# Designing a minibinder against plasmid maintenance system killer

The target is plasmid maintenance system killer from Hyphomicrobiales.

Target sequence: MIKTFKHQGLYELFYEGATAKIDKKMHARIIVRLDRLEQVASISELNLPGYDFHSLKGFKPTRYTIHVNGPWCITFEIEDGDVYNVDFEQYH

Starting binder sequence: MTEEEKRKARYALYFADFFELTLEELKKKKGKPTLKEFEEYFLKQIKKNDPEDEEEYKFFIKRLKEVMKELQ

The two are predicted to dock like this:
């Protein structure tokens, strides 16, 4: 279950289904990925085509990333099946 | 909507996303795959994802067969 967001646009997409803070072309992919995170029981479920699921180095607790579109990724932390600090970041 | 209807709608969204991404990935690797090549690749990707949700897995298999029949 998603507990917290760092990005207001993701929060709005998750609870309201729309936001002005993120390009509309990415909304459909973000909504599906947020729903996947809400339903996740095991992180292995995120090893999906095109998600490029992996951990980011140098973070404590461990942060993970899944790809959305172009340079954009959703990043987050997981503890006991709950998802924290969900953010929307450009990947370099 | 009932909980069952909500689950079915969720699985349809998941299927559409999985189908699109799997096709995009295969096209990048193989150029213009045949329907049979795509179907085999799709099934391989489902098994690789370690489907802990058996109802989602069953939905994906059933939906794939329906879509492949429509594309013939």
């Amino acid at each position: 279950m998603i507990k917290t967001f760092k990005h207001q646009g993701l929060y709005e997409l998750f609870y309201e289904g729309a936001t002005a803070k993120i390009d509309k072309k990415m909304h459909a992919r973000i909504i599906v990925r947020l729903d996947r995170l809400e339903q996740v029981a095991s992180i292995s479920e995120l090893n999906l085509p095109g998600y490029d699921f992996h951990s980011l180095k140098g973070f404590k607790p461990t942060r993970y990333t899944i790809h959305v579109n172009g340079p954009w990724c959703i990043t987050f932390e997981i503890e006991d099946g709950d998802v924290y600090n969900v953010d929307f970041e450009q990947y370099h | 909507m009932t909980e069952e209807e909500k689950r079915k709608a969720r699985y349809a969204l998941y299927f559409a996303d999985f189908f699109e991404l799997t096709l995009e990935e295969l096209k990048k690797k193989k150029g213009k795959p045949t329907l049979k090549e795509f179907e085999e690749y799709f099934l391989k990707q489902i098994k690789k994802n370690d489907p802990e949700d058996e109802e989602e897995y069953k939905f994906f298999i059933k939906r794939l067969k329906e879509v492949m029949k429509e594309l013939q």

Every structure and binding outcome described here is predicted by computation, not measured.

## Helix 1 and the target loop around Pro49

The first variant carries L21G, in the binder's helix 1, and ranks far higher than the starting design. Leu21 lies against the target's Pro49 and Tyr51, whereas glycine, which has no side chain, only grazes Pro49 and Gly50. The binder's Thr22 and Glu25 now settle against Pro49, and Glu25 forms a hydrogen bond to the backbone of Gly50, although binder Arg10 loses its packing against target Gln39.

The likely explanation is that removing the leucine lets this part of the helix approach the target loop. A side chain can make reasonable contacts and still obstruct better ones. This variant becomes the parent, the best design so far, on which further mutations are made.

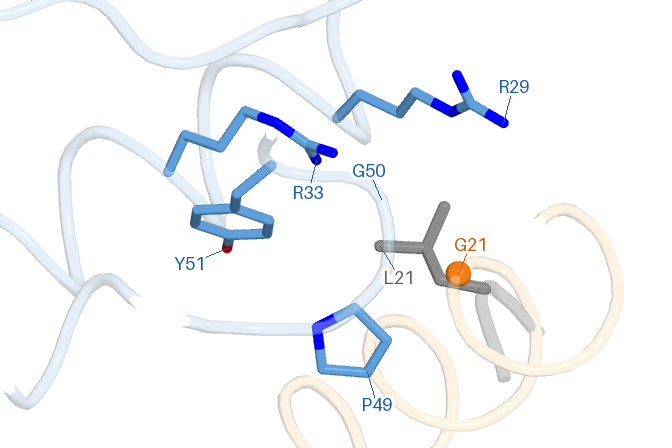
L21G is shown with the old side chain in gray, the new residue in orange, and target Arg29, Arg33, Pro49, Gly50 and Tyr51 in blue. Throughout, dashed lines are the polar contacts of just the one model drawn; the discussion ignores those that don't recur across predictions.

With E25N, one helical turn along, the modelled interaction gets much weaker. Asn25 only brushes the target's Pro49 and Gly50, the backbone hydrogen bond disappears, and binder Thr22 no longer rests on Pro49. New contacts at the binder's Tyr14 and Asp17 do not compensate. Asparagine can form hydrogen bonds, but it is shorter than glutamate and probably cannot reach the loop as well. The parent keeps Glu25.

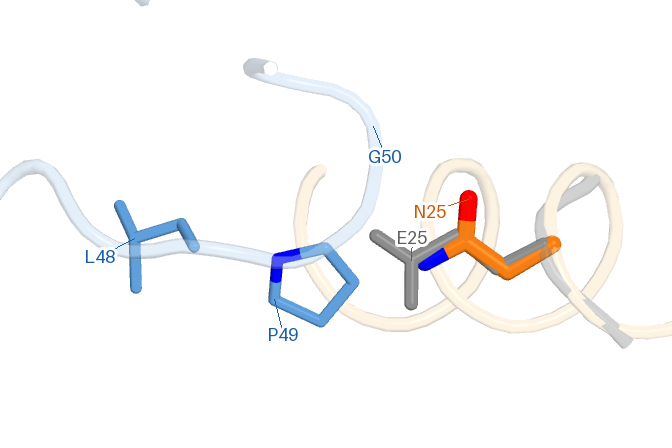
E25N is shown beside target Leu48, Pro49 and Gly50.

## Helix 3 and the target's Arg36

E56Q+F60Y, both in helix 3, leaves the ranking about the same. Neutral Gln56 gives up the salt bridge between Glu56 and the target's Arg36, while position 60 makes only glancing contact with that arginine whichever ring it carries. Elsewhere, binder Tyr14 gains a backbone hydrogen bond with Arg36, and binder Asp17 packs against target Tyr51. Either the salt bridge contributes little or the other changes offset its loss. Neither mutation is carried forward.

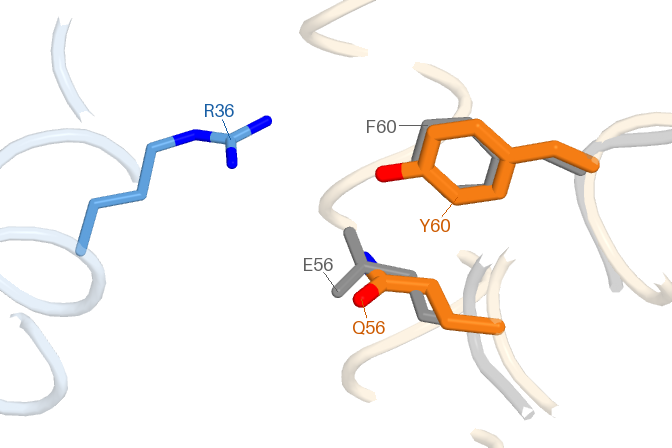
E56Q+F60Y is shown with target Arg36.

## The binding face of helix 1 and its surroundings

Y14I+G21M+E52N changes two positions in helix 1 and one in the binder's loop, and the modelled interface deteriorates sharply. In the parent, Tyr14 lies across Val32, Asp35 and Arg36 of a target helix and hydrogen-bonds to Asp35, while Glu52 sits against the target's Glu45. The variant cannot be placed reliably on the target, so its contacts are unknown. Isoleucine lacks both the ring and the hydroxyl of tyrosine, and methionine restores bulk at position 21. Either could be harmful, but the three mutations cannot be judged separately.

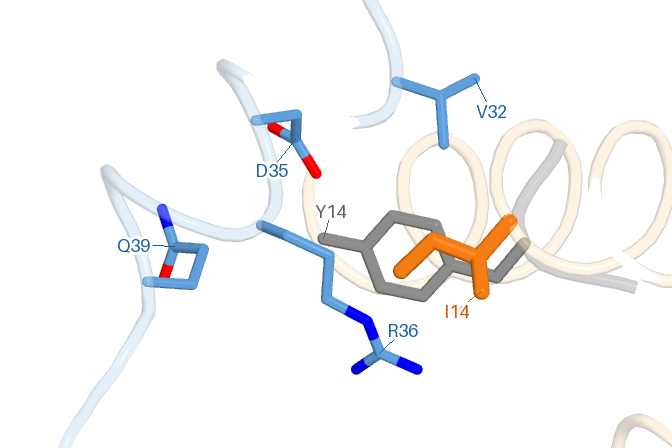
Y14I is shown among target Val32, Asp35, Arg36 and Gln39.

D17L makes the design far less likely to bind, by the model. Asp17, in the middle of helix 1, rests on the target's Val32, forms a salt bridge with Arg33 and hydrogen-bonds to Tyr51. With leucine there, no dependable binding arrangement emerges. Leucine has a similar branched shape but offers neither charge nor a hydrogen-bond acceptor, which suggests that this site depends on polar chemistry.

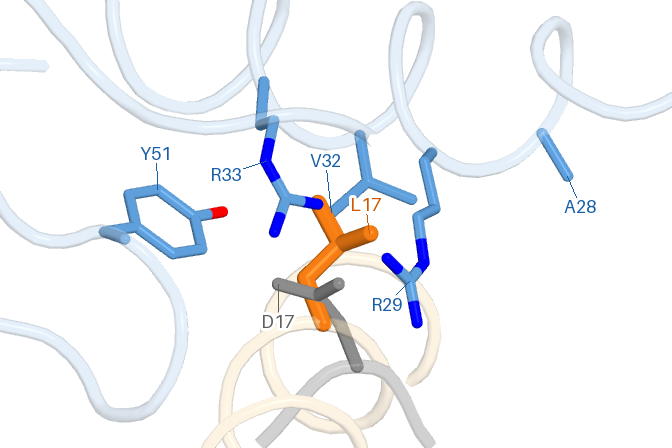
D17L is superimposed on the parent's pose, near target Val32, Arg33 and Tyr51.

R10Y+Y14E+F18W, spanning successive turns of helix 1, ranks far lower than the parent. The parent's Arg10 only skims target Asp35, but Tyr14 is closely engaged there, and Phe18 covers the target's Leu48 and Pro49. The variant's position on the target is uncertain. Glutamate at 14 would bring a negative charge toward Asp35, and tryptophan might crowd the target loop, though the loss cannot be assigned to any one mutation.

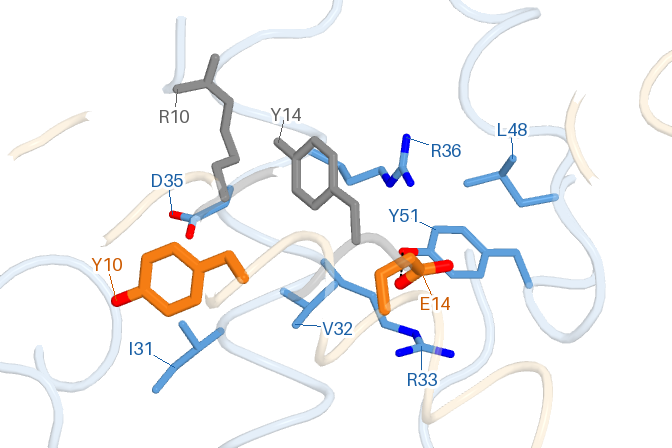
R10Y+Y14E is shown with target residues including Val32, Asp35 and Arg36.

For E20Y+E25I, the modelled interaction is much weaker. The parent's Glu20 pairs with target Arg29, and Glu25 bonds to the backbone of target Gly50. Tyrosine cannot supply the salt bridge, nor can the isoleucine side chain supply the hydrogen bond. These losses may explain why the prediction settles on no clear complex.

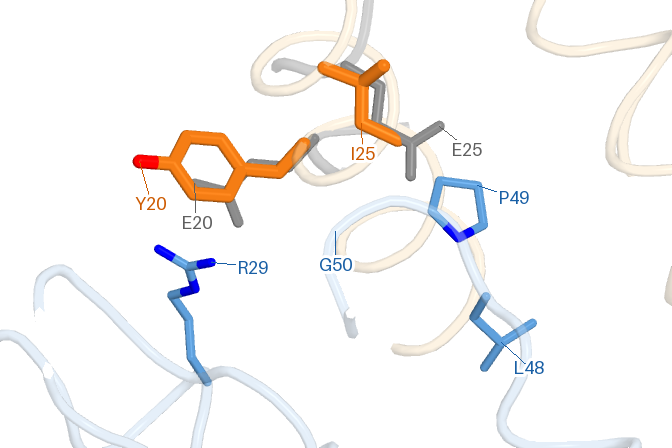
E20Y+E25I is shown with target Arg29, Leu48, Pro49 and Gly50.

L13W+D17W+N49L lowers the ranking steeply. In the parent, Leu13 lightly touches target Val32, and the loop residue Asn49 skirts target Asn47, Leu48 and Pro49. No trustworthy contacts can be read for the variant. Given the D17L result, removing Asp17 could be enough to explain the drop, so little can be concluded about the other two mutations.

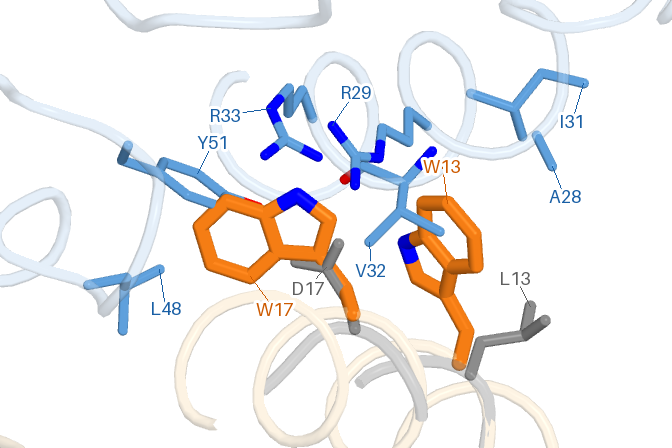
L13W+D17W is overlaid on the parent's pose, with target residues including Val32, Arg33 and Tyr51.

With Y14W+G21L, the modelled interface deteriorates greatly. Trp14 keeps a hydrogen bond to target Asp35 and packs against Asp35, Arg36 and Gln39, but leaves Val32. Leu21 returns to the target's Pro49 and Tyr51, and binder Thr22 loses its hold on Pro49. Binder Arg10 regains target Gln39, and binder Glu52 adds hydrogen bonds to target Ser42 and Ser44.

Added contacts evidently do not guarantee a better prediction. Undoing L21G is a plausible cause of the decline, though the tryptophan may contribute.

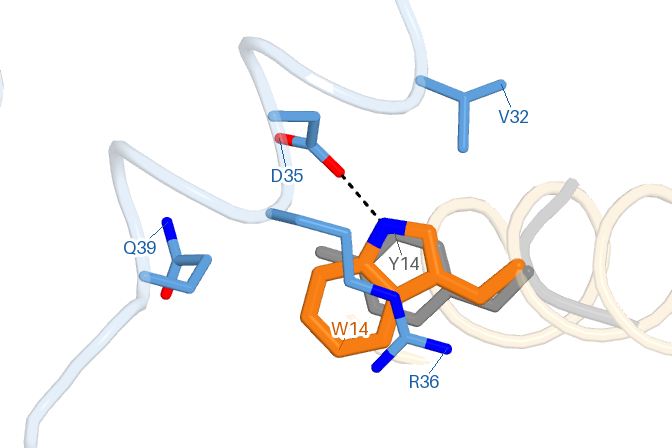
Y14W is shown against target Val32, Asp35, Arg36 and Gln39.

The single mutation E25Y yields a design that is much less likely to bind, by the model. Glu25 packs against target Pro49 while bonding to the Gly50 backbone, whereas the tyrosine variant has no well-defined placement. Aromatic rings often stack well on proline, but with asparagine also faring poorly, this position seems to favor the particular reach and carboxylate of glutamate. The parent still carries only L21G.

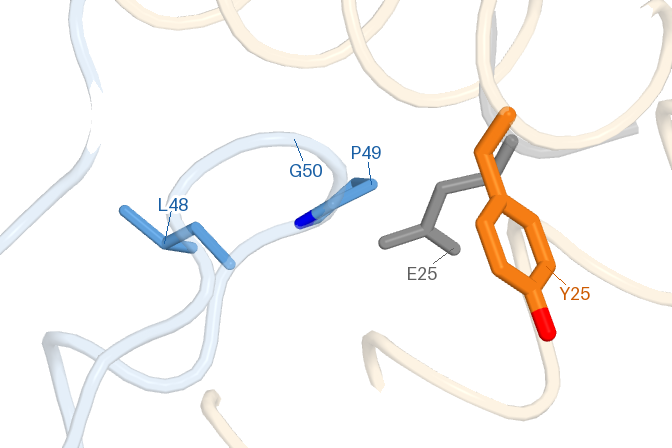
E25Y is laid over the parent's pose, beside target Leu48, Pro49 and Gly50.

## The binder's loop and the middle of helix 1

D50E+E52P+Y57R, in the loop and helix 3, ranks higher than the parent. Positions 50 and 57 have no persistent target contact before or after the change. Pro52 packs against the target's Glu45, as Glu52 does, but without placing like charges together. Relief of that repulsion is a reasonable explanation, and proline may also stiffen the loop, although its effect is not isolated. All three mutations pass into the new parent.

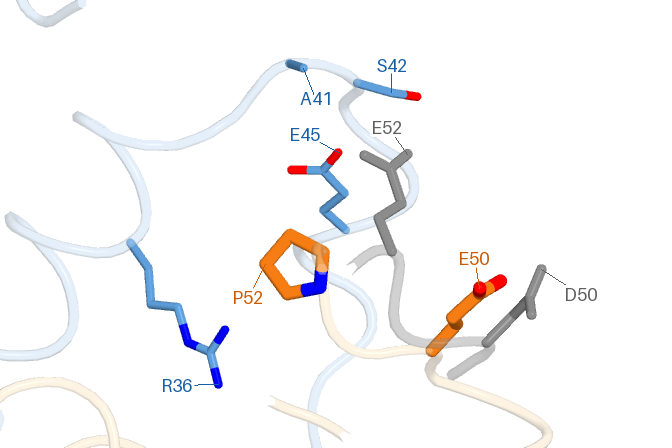
D50E+E52P is shown with target Arg36, Ala41, Ser42 and Glu45.

Y14R greatly weakens the modelled interaction. Tyr14 still spans the target's Val32, Asp35 and Arg36, but the arginine variant cannot be positioned with confidence. Arginine might pair with Asp35, yet it would also bring positive charge near Arg36, and it probably cannot reproduce the packing of the ring. Tyr14 stays.

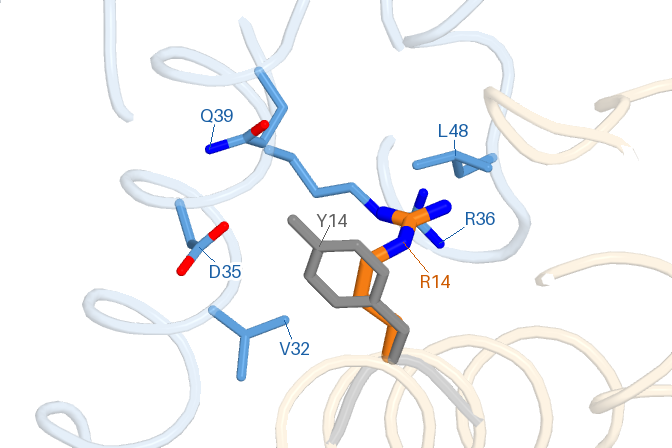
Y14R is superimposed on the parent's pose, near target Val32, Asp35 and Arg36.

With N49A+P51L, both in the binder's loop, the modelled interface improves. Asn49 packs against target Leu48 in the current parent, and the smaller alanine only brushes it. Leu51 just reaches the target's Arg36 and Leu48, where Pro51 makes no lasting contact. Binder Glu50 now packs against target Ser44 and hydrogen-bonds to it, while binder Thr22 loses its packing on target Pro49.

The benefit may be indirect, with a reshaped loop bringing the previously introduced Glu50 to the target. Both mutations join the parent.

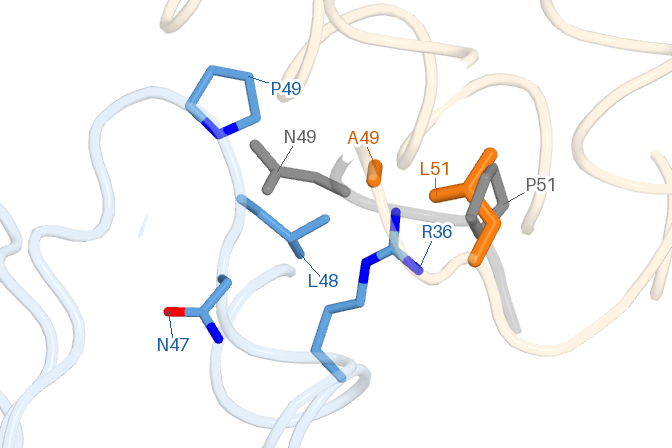
N49A+P51L is shown with target Arg36, Asn47, Leu48 and Pro49.

F18W, this time alone, ranks far lower. Tryptophan lies on the target's Leu48 and Pro49 just as phenylalanine does, and the only contact lost is the packing of binder Glu50 against target Ser44. The contacts do not explain so large a drop, though the bigger ring may fit less well. Phe18 is retained.

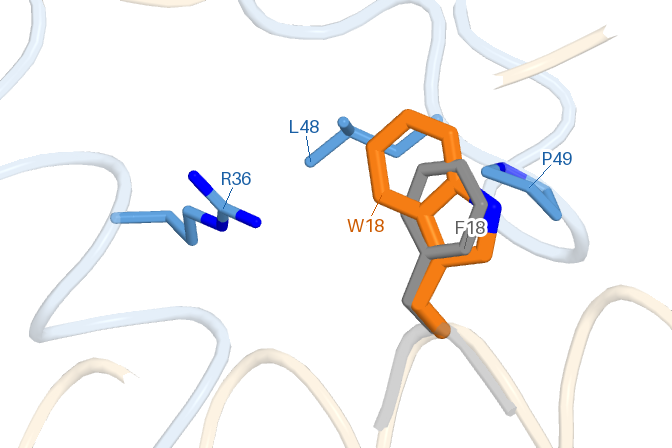
F18W is shown beside target Arg36, Leu48 and Pro49.

P52K leaves the modelled interaction essentially unchanged. In this parent, Pro52 only grazes target Arg36 and Glu45, whereas lysine packs against Glu45. Binder Thr22 recovers target Pro49, but binder Glu50 loses its hydrogen bond and packing with target Ser44. The gains and losses may cancel, and the parent keeps Pro52.

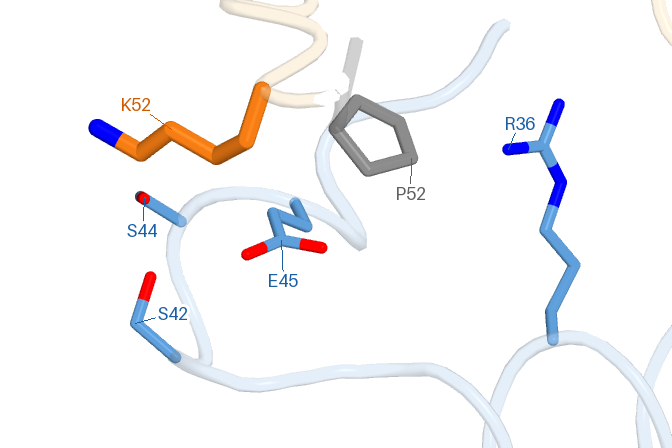
P52K is shown with target Arg36, Ser42, Ser44 and Glu45.

D17S+E20A makes the design less likely to bind, by the model. Ser17 stays marginally in touch with the target's Val32, Arg33 and Tyr51, without aspartate's salt bridge or hydrogen bond, and Ala20 gives up the bridge to target Arg29. The loss of charge pairing probably accounts for the decline, though each mutation's share is unknown. Neither is kept.

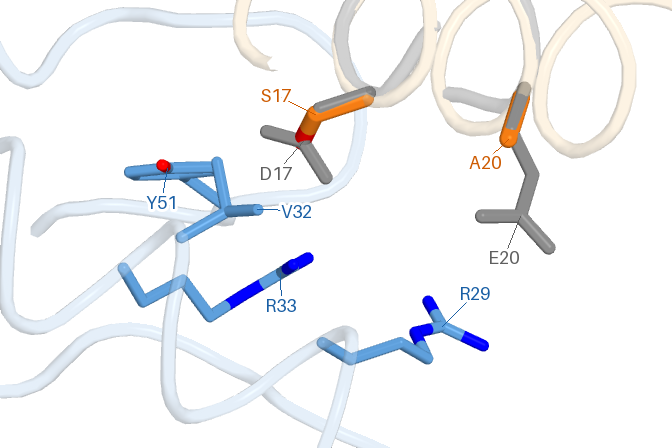
D17S+E20A is shown with target Arg29, Val32, Arg33 and Tyr51.

## The interface as a whole

The best design carries L21G+N49A+D50E+P51L+E52P+Y57R. It ranks far higher than the starting design, and its interface is predicted with confidence.

Final binder sequence: MTEEEKRKARYALYFADFFEGTLEELKKKKGKPTLKEFEEYFLKQIKKAELPDEEERKFFIKRLKEVMKELQ

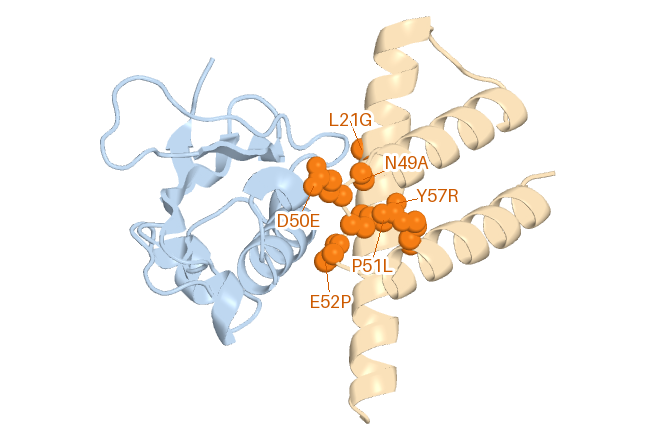
The final complex is shown with the target in pale blue, the binder in pale orange, and side chains that differ from the start as orange spheres.

The predictions favor a binder helix that combines fitted aromatic rings with acidic side chains. Tyr14 supplies packing and a hydrogen bond around target Asp35, and Phe18 covers target Leu48 and Pro49. Asp17 engages target Arg33 and Tyr51, while Gly21 appears to make room for Glu25 to reach the backbone of target Gly50.

Around this core, the binder's Glu20 and Glu24 pair with target Arg29, its Glu56 pairs with target Arg36, and its Gln45 rests on target Pro49, though none is tested alone. In the binder's loop, the favored designs have Glu50 and a neutral or positive residue at 52, opposite target Glu45.

The predictions argue against bulk at binder position 21, tryptophan at 18, replacing the tyrosine at 14, and removing the carboxylate at 17 or 25.